# Substitutions in a nanobody against a fungal dienelactone hydrolase domain protein

The nanobody covers a surface made mostly of loops and short helical stretches, where phenylalanines and prolines lie among polar and charged side chains. That surface belongs to a dienelactone hydrolase domain-containing protein from Agaricomycetes.

Target sequence: MTTASHMIHNSNAACCSIPPVQSEYTPQGTFKSVGDFKKVYVTGGPSENAIVCVYDIFGYFPQTQQGADIIASTLKTVVYMPDFFEPNAPFPSENFPPTTEEGKKSLQNFFGGTANPGEAVKKLTAFAQTLKSDGAKKVGAYGFCWGGKVTLSAAGESTPLEAVSIIHPAMLSVGDAEKLTVPLGIYISKDEPVDEYIKILDVIAKKPFATKNDNKYYSNM

Starting nanobody: QVKLEESGGGLVQAGRSLRLSCAASEHLFSYIAVGWFRQAPGKERESVAVILNSIGRISYADSVKGRFTISRDNAKKTLYLQMNSLKPEDTAVYYCAAFSLPGGYYESWGQGTQVTVSS

Folding the sequences together gives this model.
């Protein structure tokens, strides 16, 4: 997943755009057990390189599986989407945002346990190590929102990951970028805010591996 | 903390339309979700329409489906609620809200704008 160039993302194209309507999509991959995970979406053919997708707190959705299918076919690689919430369930999307005190406590408990970012970082790291032990030569990762936080945090010292990519970086901090030790691709949609993104790009441009960083605009992601 | 300011409320006859606006001090994509909520006198605040940015989902309360449309203008940092075929039951204070998760759950709310629908 390593890229060798910077690409300037496009500006937002629509004044009053509505987010993409949820489309019907039949995912092309399959579910299987891999390493310590009982439920992993796997797409693409055999490859010496592997990519791990860390999706957001709401679990599998056709859009994220479609993204993995496209990445696998485009890069001619295998993409894994582990269920980071095992043995529990992801947070129900119909319960977000929580507007009652009970709902807010439920979400706090979810981040204190099932979706604890530090625990998710350990799971991602162990999974990448498992893939390498099983024969993958290089393992990269990409993440959405919460998954982006997990992915960037896992890209620090002693990481088994060769490269990371962040999609929808709105939840990232400059501090996360300052800890980065591997090349980073940042990929946004046409509606993503530019200002925070620019601050992050300034930080990563000062890293010793800056010439391998990348960013791109994806109108359909 | 984002500043949110609603406008466009008022008194309107049943069957007519209103468009609410919410000006934000920060980009709306910076939040995991943004939306419109309402609170009628003596009732709990309820969700009206929510954009869940992380998965690209828009959700509406059953009572407003087909009549209300949420949208946003990212360049202007503005969230909209188009309210058509208004009913007296839509009378409420309407709030714009934004939700984020960076180190825990955070929510920011506007001051609200009154919508009154006369029969």
């Amino acid at each position: 997943m390593t890229t060798a160039s910077h690409m300037i993302h496009n500006s937002n194209a629509a004044c009053c755009s509505i987010p993409p309507v949820q489309s019907e999509y039949t995912p092309q991959g399959t579910f299987k057990s891999v390493g310590d995970f009982k439920k992993v979406y796997v797409t693409g053919g055999p490859s010496e390189n592997a990519i791990v997708c860390v999706y957001d707190i709401f679990g599998y959705f056709p859009q994220t599986q479609q993204g993995a299918d496209i990445i696998a076919s485009t890069l001619k690689t295998v993409v894994y989407m582990p269920d980071f919430f095992e043995p529990n369930a992801p947070f129900p999307s119909e319960n977000f945002p929580p507007t009652t005190e009970e709902g807010k406590k439920s979400l706090q408990n979810f981040f204190g346990g099932t979706a604890n970012p530090g625990e998710a970082v350990k799971k991602l790291t162990a999974f990448a190590q498992t893939l390498k032990s099983d024969g993958a030569k290089k393992v990269g990762a990409y993440g959405f929102c919460w998954g982006g936080k997990v992915t960037l945090s896992a890209a620090g010292e002693s990481t088994p990951l060769e490269a990371v990519s962040i999609i929808h970086p709105a939840m990232l901090s400059v501090g996360d970028a300052e800890k980065l030790t591997v090349p980073l691709g940042i990929y946004i949609s046409k509606d993503e805010p530019v200002d925070e993104y620019i601050k992050i790009l300034d930080v990563i441009a000062k890293k010793p591996f800056a010439t391998k960083n990348d960013n791109k605009y994806y109108s359909n992601m | 903390q984002v500043k949110l300011e609603e406008s466009g409320g008022g008194l309107v006859q049943a069957g007519r339309s209103l468009r609410l606006s919410c000006a934000a001090s920060e980009h709306l994509f910076s939040y995991i979700a943004v939306g419109w909520f309402r609170q009628a006198p003596g009732k709990e605040r309820e969700s009206v329409a929510v954009i869940l940015n992380s998965i690209g989902r828009i959700s509406y309360a059953d009572s407003v489906k087909g009549r209300f449309t949420i949208s946003r203008d990212n360049a202007k940092k503005t969230l909209y609620l188009q309210m058509n075929s208004l009913k007296p039951e839509d009378t409420a204070v309407y709030y714009c809200a934004a939700f984020s998760l960076p180190g825990g759950y955070y929510e920011s709310w506007g001051q609200g704008t009154q919508v009154t629908v006369s029969s």

Residues are numbered sequentially along each chain, without an antibody numbering scheme. All structures and binding effects here are computed, so experiments could tell a different story. Each trial modifies the running best, initially the starting nanobody.

## Trial 1: L52N

What happens when L52N puts a polar amide in place of a CDR2 leucine?

Prediction: The substitution is expected to enhance affinity and is carried forward. Binder L52 rests against target F58, S93 and F96, whereas N52 only grazes the two rings. Binder R57 also loses its hydrogen bond to target S93. These losses do not explain the gain, though leucine may be an awkward fit here.

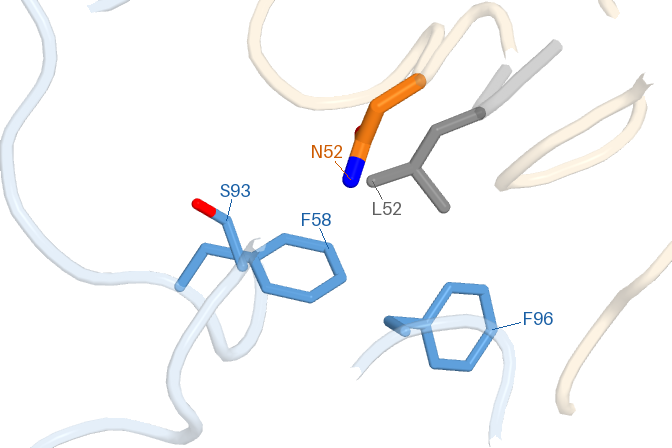
L52N beside target F58, S93 and F96, with the old side chain gray, the new one orange and target residues blue. Here and below, any dashes link polar atoms that lie close in one sampled model; some don't hold up in repeat predictions, and the text doesn't count them.

## Trial 2: F29S

How does the design respond when F29S removes an aromatic ring from CDR1?

Prediction: Predicted affinity is higher, and F29S joins L52N in the running best. Binder F29 lies against target H168 and S189, while S29 just brushes H168. The pose shifts, and binder N74 leaves target C16. A small hydroxyl side chain may suit these polar surroundings better than a bulky ring.

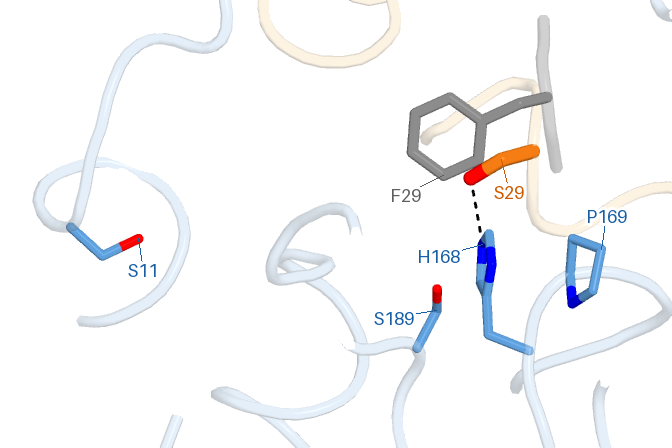
F29S with target S11, H168, P169 and S189.

## Trial 3: S54N, G104F and Y105F

What comes of combining S54N in CDR2 with G104F and Y105F in CDR3?

Prediction: The combination is expected to reduce affinity and is set aside. Binder N54 keeps serine's hydrogen bond to target D56 and adds a backbone hydrogen bond to target Y55. Binder F104 reaches target L107, Q108 and F111, where glycine has no stable contact, and F105 retains tyrosine's partners. CDR1 gains hydrogen bonds, while binder F99 loses target T99. The mostly richer contacts leave the decline unexplained.

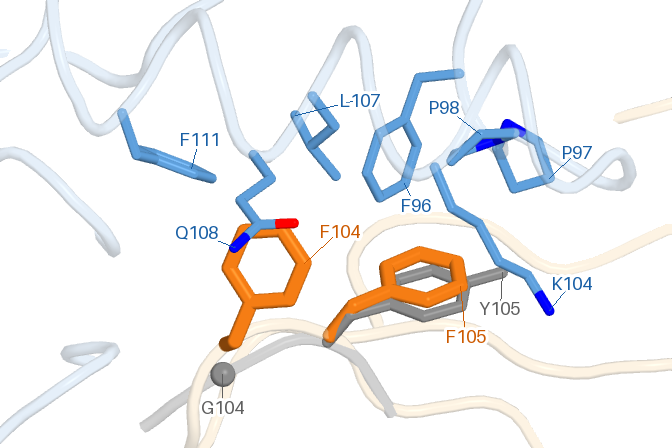
G104F and Y105F near target F96, P98, K104, L107, Q108 and F111, with the old binder laid onto the new pose.

## Trial 4: N52F

Does N52F, which offers an aromatic CDR2 partner to the target's phenylalanines, help or hurt?

Prediction: Predicted binding is far weaker, so N52 stays. Asparagine skims target F58, whereas phenylalanine presses against both F58 and F96. The binder shifts, its S54 losing target F58 and its F37 and F99 losing target T99. The ring may be accommodated only at the expense of packing elsewhere.

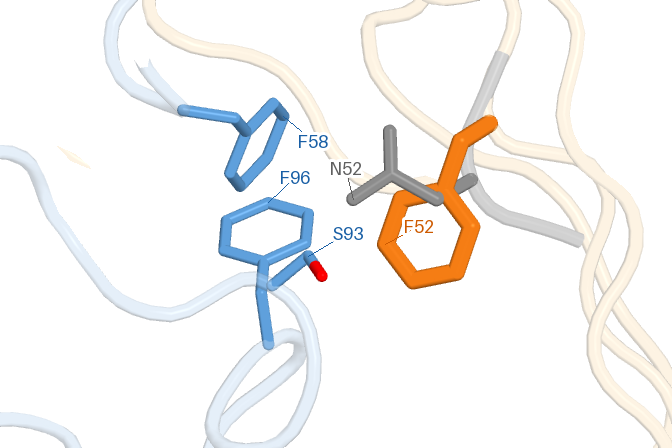
N52F next to target F58, S93 and F96.

## Trial 5: S54N

What does S54N in CDR2 do on its own?

Prediction: Predicted affinity is about the same, and the running best keeps serine. Both residues hydrogen-bond to target D56, although asparagine gives up serine's contact with target F58. A hydroxyl and an amide can each donate to a carboxylate, which may make them interchangeable here.

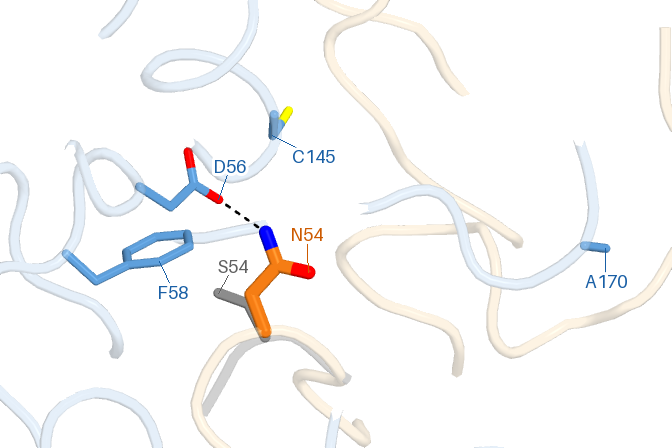
S54N among target D56, F58, C145 and A170.

## Trial 6: Y105F

What follows when Y105F alone removes a hydroxyl from CDR3?

Prediction: The calculation is essentially indifferent, so Y105 remains. Either ring sits against target F96, P98, K104 and L107, and phenylalanine also meets P97. In the shifted pose, binder F99 and W109 lose target T99. The ring appears to matter more than its hydroxyl.

With S54N and Y105F each neutral, G104F becomes the likeliest liability in trial 3, although the substitutions could also interact.

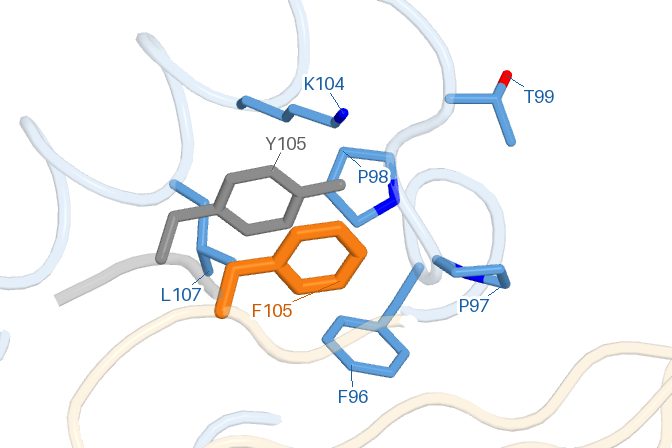
Y105F with target F96, P97, P98, T99, K104 and L107.

## Trial 7: I32S, G56Q and R57T

How do I32S in CDR1 and G56Q and R57T in CDR2 fare together?

Prediction: The set is disfavored by the calculation and is dropped. Binder I32 contacts target F58, F96 and C145, but S32 keeps only F96. The backbone hydrogen bond from binder G56 to target Q63 gives way to glancing contacts, and T57 lacks arginine's packing against target F61. New CDR1 hydrogen bonds form as the pose shifts, but apparently do not offset these losses.

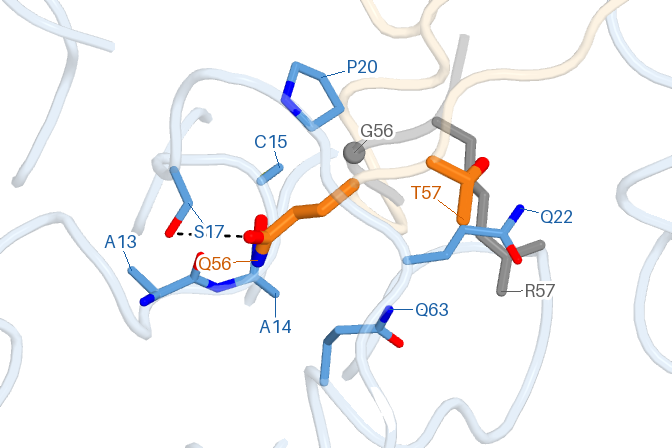
G56Q and R57T near target C15, S17, P20, Q22 and Q63.

## Trial 8: G56S

What is the effect of adding a small CDR2 side chain through G56S?

Prediction: Predicted binding is little changed, and G56 is retained. The binder shifts, trading glycine's backbone hydrogen bond to target Q63 for serine's packing against the same residue. The position seems to tolerate a small side chain.

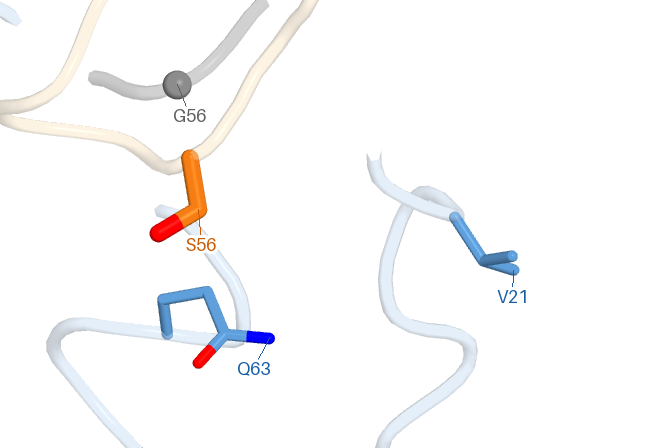
G56S beside target V21 and Q63.

## Trial 9: L101N

How does L101N, a leucine-to-amide substitution in CDR3, affect the design?

Prediction: It is expected to hurt, so leucine stays. Binder L101 nestles against target I57, F96 and F111, while N101 holds only F111. The pose moves, and binder W109 loses target T99. A polar amide is probably a poor match for this hydrophobic cluster, even though the same exchange is favored at binder position 52.

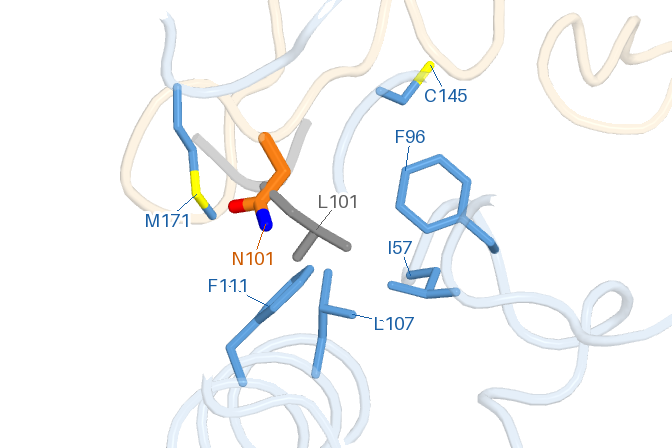
L101N among target I57, F96, L107, F111, C145 and M171.

## Trial 10: S30D, A33G and F99E

What results from S30D and A33G in CDR1 together with F99E in CDR3?

Prediction: Predicted affinity is far lower, and none is kept. In the running best, binder S30 grazes target H168 and A170, A33 meets target F96, and F99 covers target F96, P97 and T99. The variant cannot be placed reliably, so its contacts are unknown. Putting a charge against a largely nonpolar patch is a plausible cause, but F99E is not tested alone.

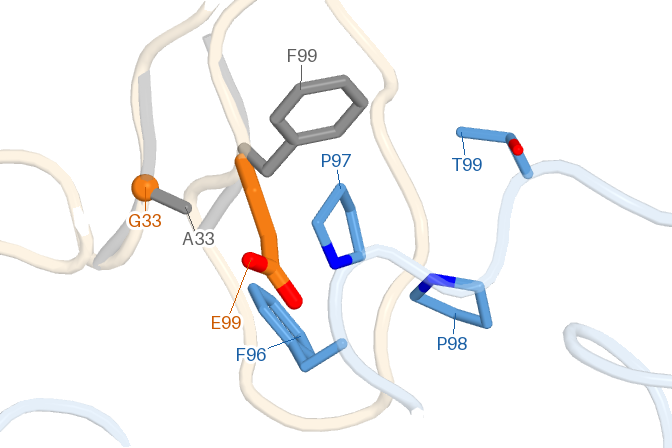
F99E and A33G near target F96, P97, P98 and T99, with the variant laid onto the earlier design's pose.

## Trial 11: S29N, N53S and S100A

What do S29N, N53S and S100A, one substitution in each CDR, do together?

Prediction: Predicted binding is weaker, leaving the running best unchanged. Binder N29 brushes target S189 as well as the H168 that serine reaches. Binder position 53 has no lasting contact either way, and A100 loses serine's faint touch on target M171. The pose shifts, but these marginal contacts offer no clear explanation.

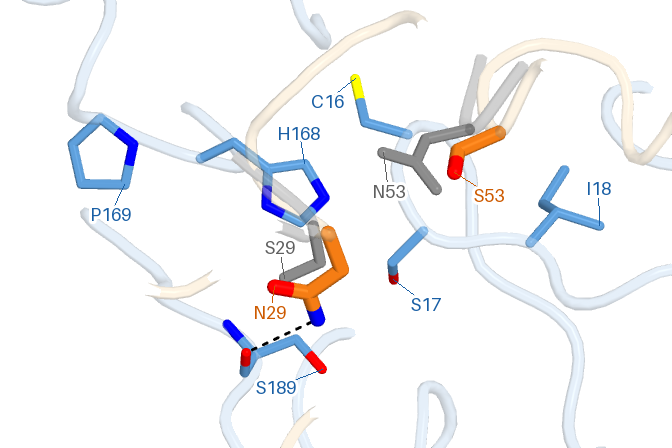
S29N and N53S with target C16, S17, I18, H168, P169 and S189.

## Trial 12: N52L

With serine now at binder position 29, what happens when N52L restores the original CDR2 leucine?

Prediction: The reversal is expected to reduce affinity, so N52 is kept. Asparagine's light contact with target F58 becomes leucine's packing against F58, S93 and F96, and binder R57 regains its hydrogen bond to target S93 as the pose shifts. Asparagine is thus favored over leucine in two backgrounds, and strongly over phenylalanine, suggesting that hydrophobic bulk fits poorly here.

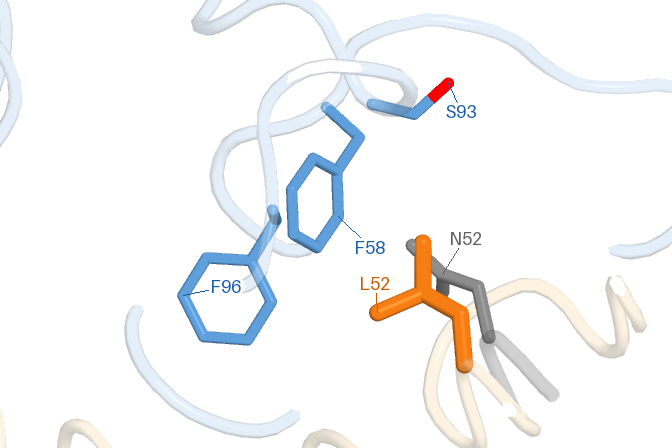
N52L beside target F58, S93 and F96.

## Trial 13: S29T, Y105W and E107Y

How does S29T in CDR1 combine with Y105W and E107Y in CDR3?

Prediction: The trio is strongly disfavored by the calculation and is discarded. Of binder Y105's partners, target F96, P98, K104 and L107, tryptophan keeps only L107. Binder E107's salt bridge to target K104 disappears, although Y107 lies against target P97, P98 and K104 and hydrogen-bonds to the P98 backbone. Binder T29 bonds to the backbone of target M221 in the shifted pose. The lost ring packing and charge pairing may outweigh these additions.

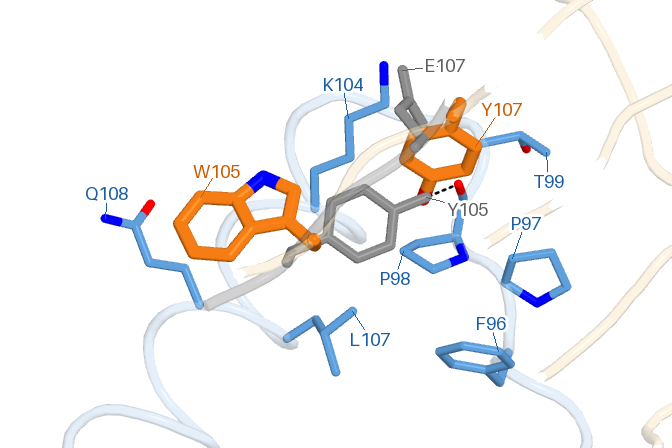
Y105W and E107Y near target F96, P97, P98, K104 and L107.

## Trial 14: S54N, G56A and P102R

What happens when S54N and G56A in CDR2 accompany P102R in CDR3?

Prediction: The combination is expected to help, and all three enter the running best. Binder N54 preserves serine's contacts with target D56 and F58, while A56 leans on target Q63 in place of glycine's backbone hydrogen bond. Where binder P102 rests against target M171, R102 forms a backbone-to-backbone hydrogen bond with it. The pose shifts, and binder H27 gains a backbone hydrogen bond to target D191.

Proline has no backbone NH, so replacing it may matter more than adding arginine's charge. S54N alone is neutral, but neither of the other substitutions is isolated, so the credit belongs to the set.

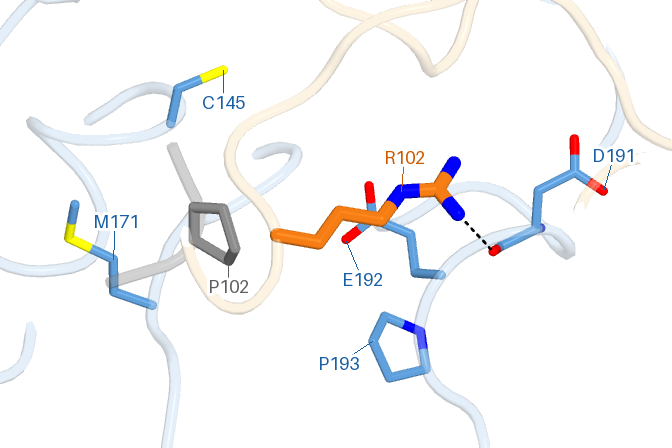
P102R with target C145, M171, D191, E192 and P193.

## Trial 15: S30E, I58F and F99G

How does the design fare with S30E in CDR1, I58F in CDR2 and F99G in CDR3?

Prediction: Predicted binding is much weaker, and the running best stands. Beforehand, binder S30 skims target S189 and D191, I58 has no consistent partner, and F99 lies on target F96, P97 and T99. No dependable pose emerges for the variant. As in trial 10, the binder both loses F99 and gains an acid at position 30, so either could contribute.

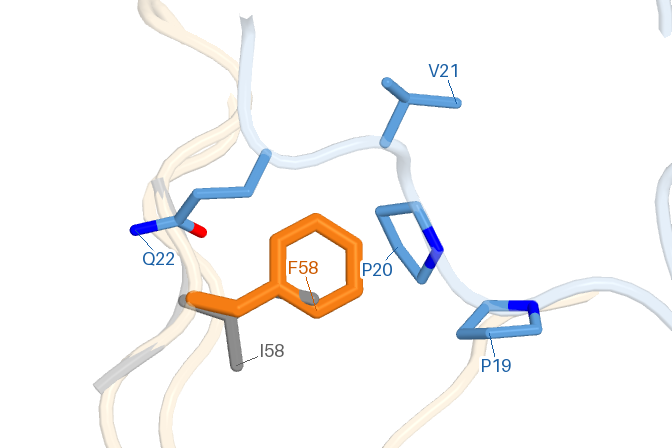
I58F near target P19, P20, V21 and Q22, with the variant laid onto the earlier design's pose.

## Trial 16: H27R, F99I and Y105N

What is the outcome of H27R in CDR1 with F99I and Y105N in CDR3?

Prediction: These substitutions are expected to reduce affinity sharply and are not adopted. Binder R27 touches target N220 and M221 but lacks histidine's hydrogen bonds to D191 and S219. Binder I99 keeps target F96 and P97 while losing T99, and N105 retains none of tyrosine's steady contacts. In the altered pose, binder R102 also loses its bond to target M171. The damage is probably spread over several sites.

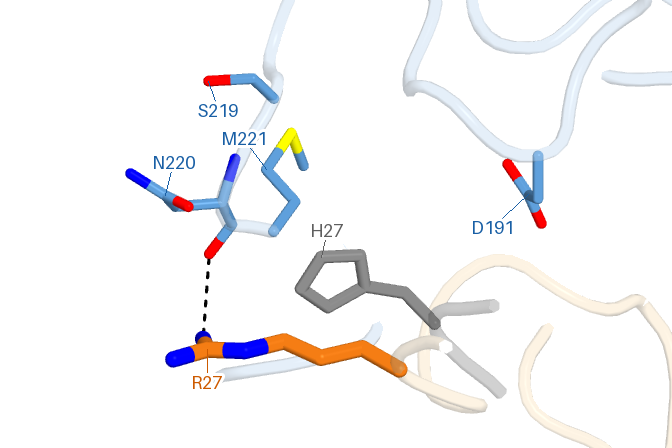
H27R beside target D191, S219, N220 and M221.

## The final design: F29S, L52N, S54N, G56A and P102R

The overall best is the design from trial 14. Its predicted binding is far stronger than the starting nanobody's, and its interface is modelled with confidence.

Final sequence: QVKLEESGGGLVQAGRSLRLSCAASEHLSSYIAVGWFRQAPGKERESVAVINNNIARISYADSVKGRFTISRDNAKKTLYLQMNSLKPEDTAVYYCAAFSLRGGYYESWGQGTQVTVSS

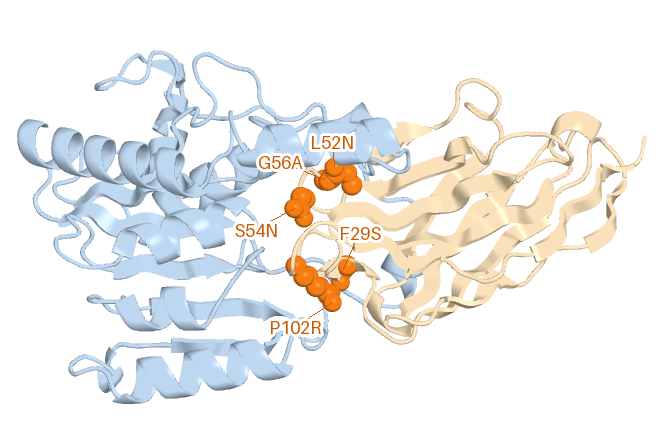
The whole final complex, with the target pale blue, the binder pale orange and side chains that differ from the start as orange spheres.

## What this target wants from a binder

The predictions favor nonpolar coverage of the target's phenylalanines and prolines. Binder I32, A33, F99 and Y105 gather around target F96, binder I55 covers target F58 and F61, and binder L101 meets target F111. Leucine is preferred to asparagine at binder position 101, and either tyrosine or phenylalanine serves at 105. Every variant replacing F99 is strongly disfavored, though each carries other substitutions too.

Around this core, the favored design pairs binder E107 with target K104 and a serine or asparagine at binder position 54 with target D56. Backbone hydrogen bonds link binder H27 and R102 to target D191 and M171, respectively. The calculations prefer serine at binder position 29 and asparagine at 52, and accept small residues at 56.

They argue against bulky hydrophobic side chains at binder positions 29 and 52, even where these add contacts, and against trading the core's nonpolar packing for polar or charged groups.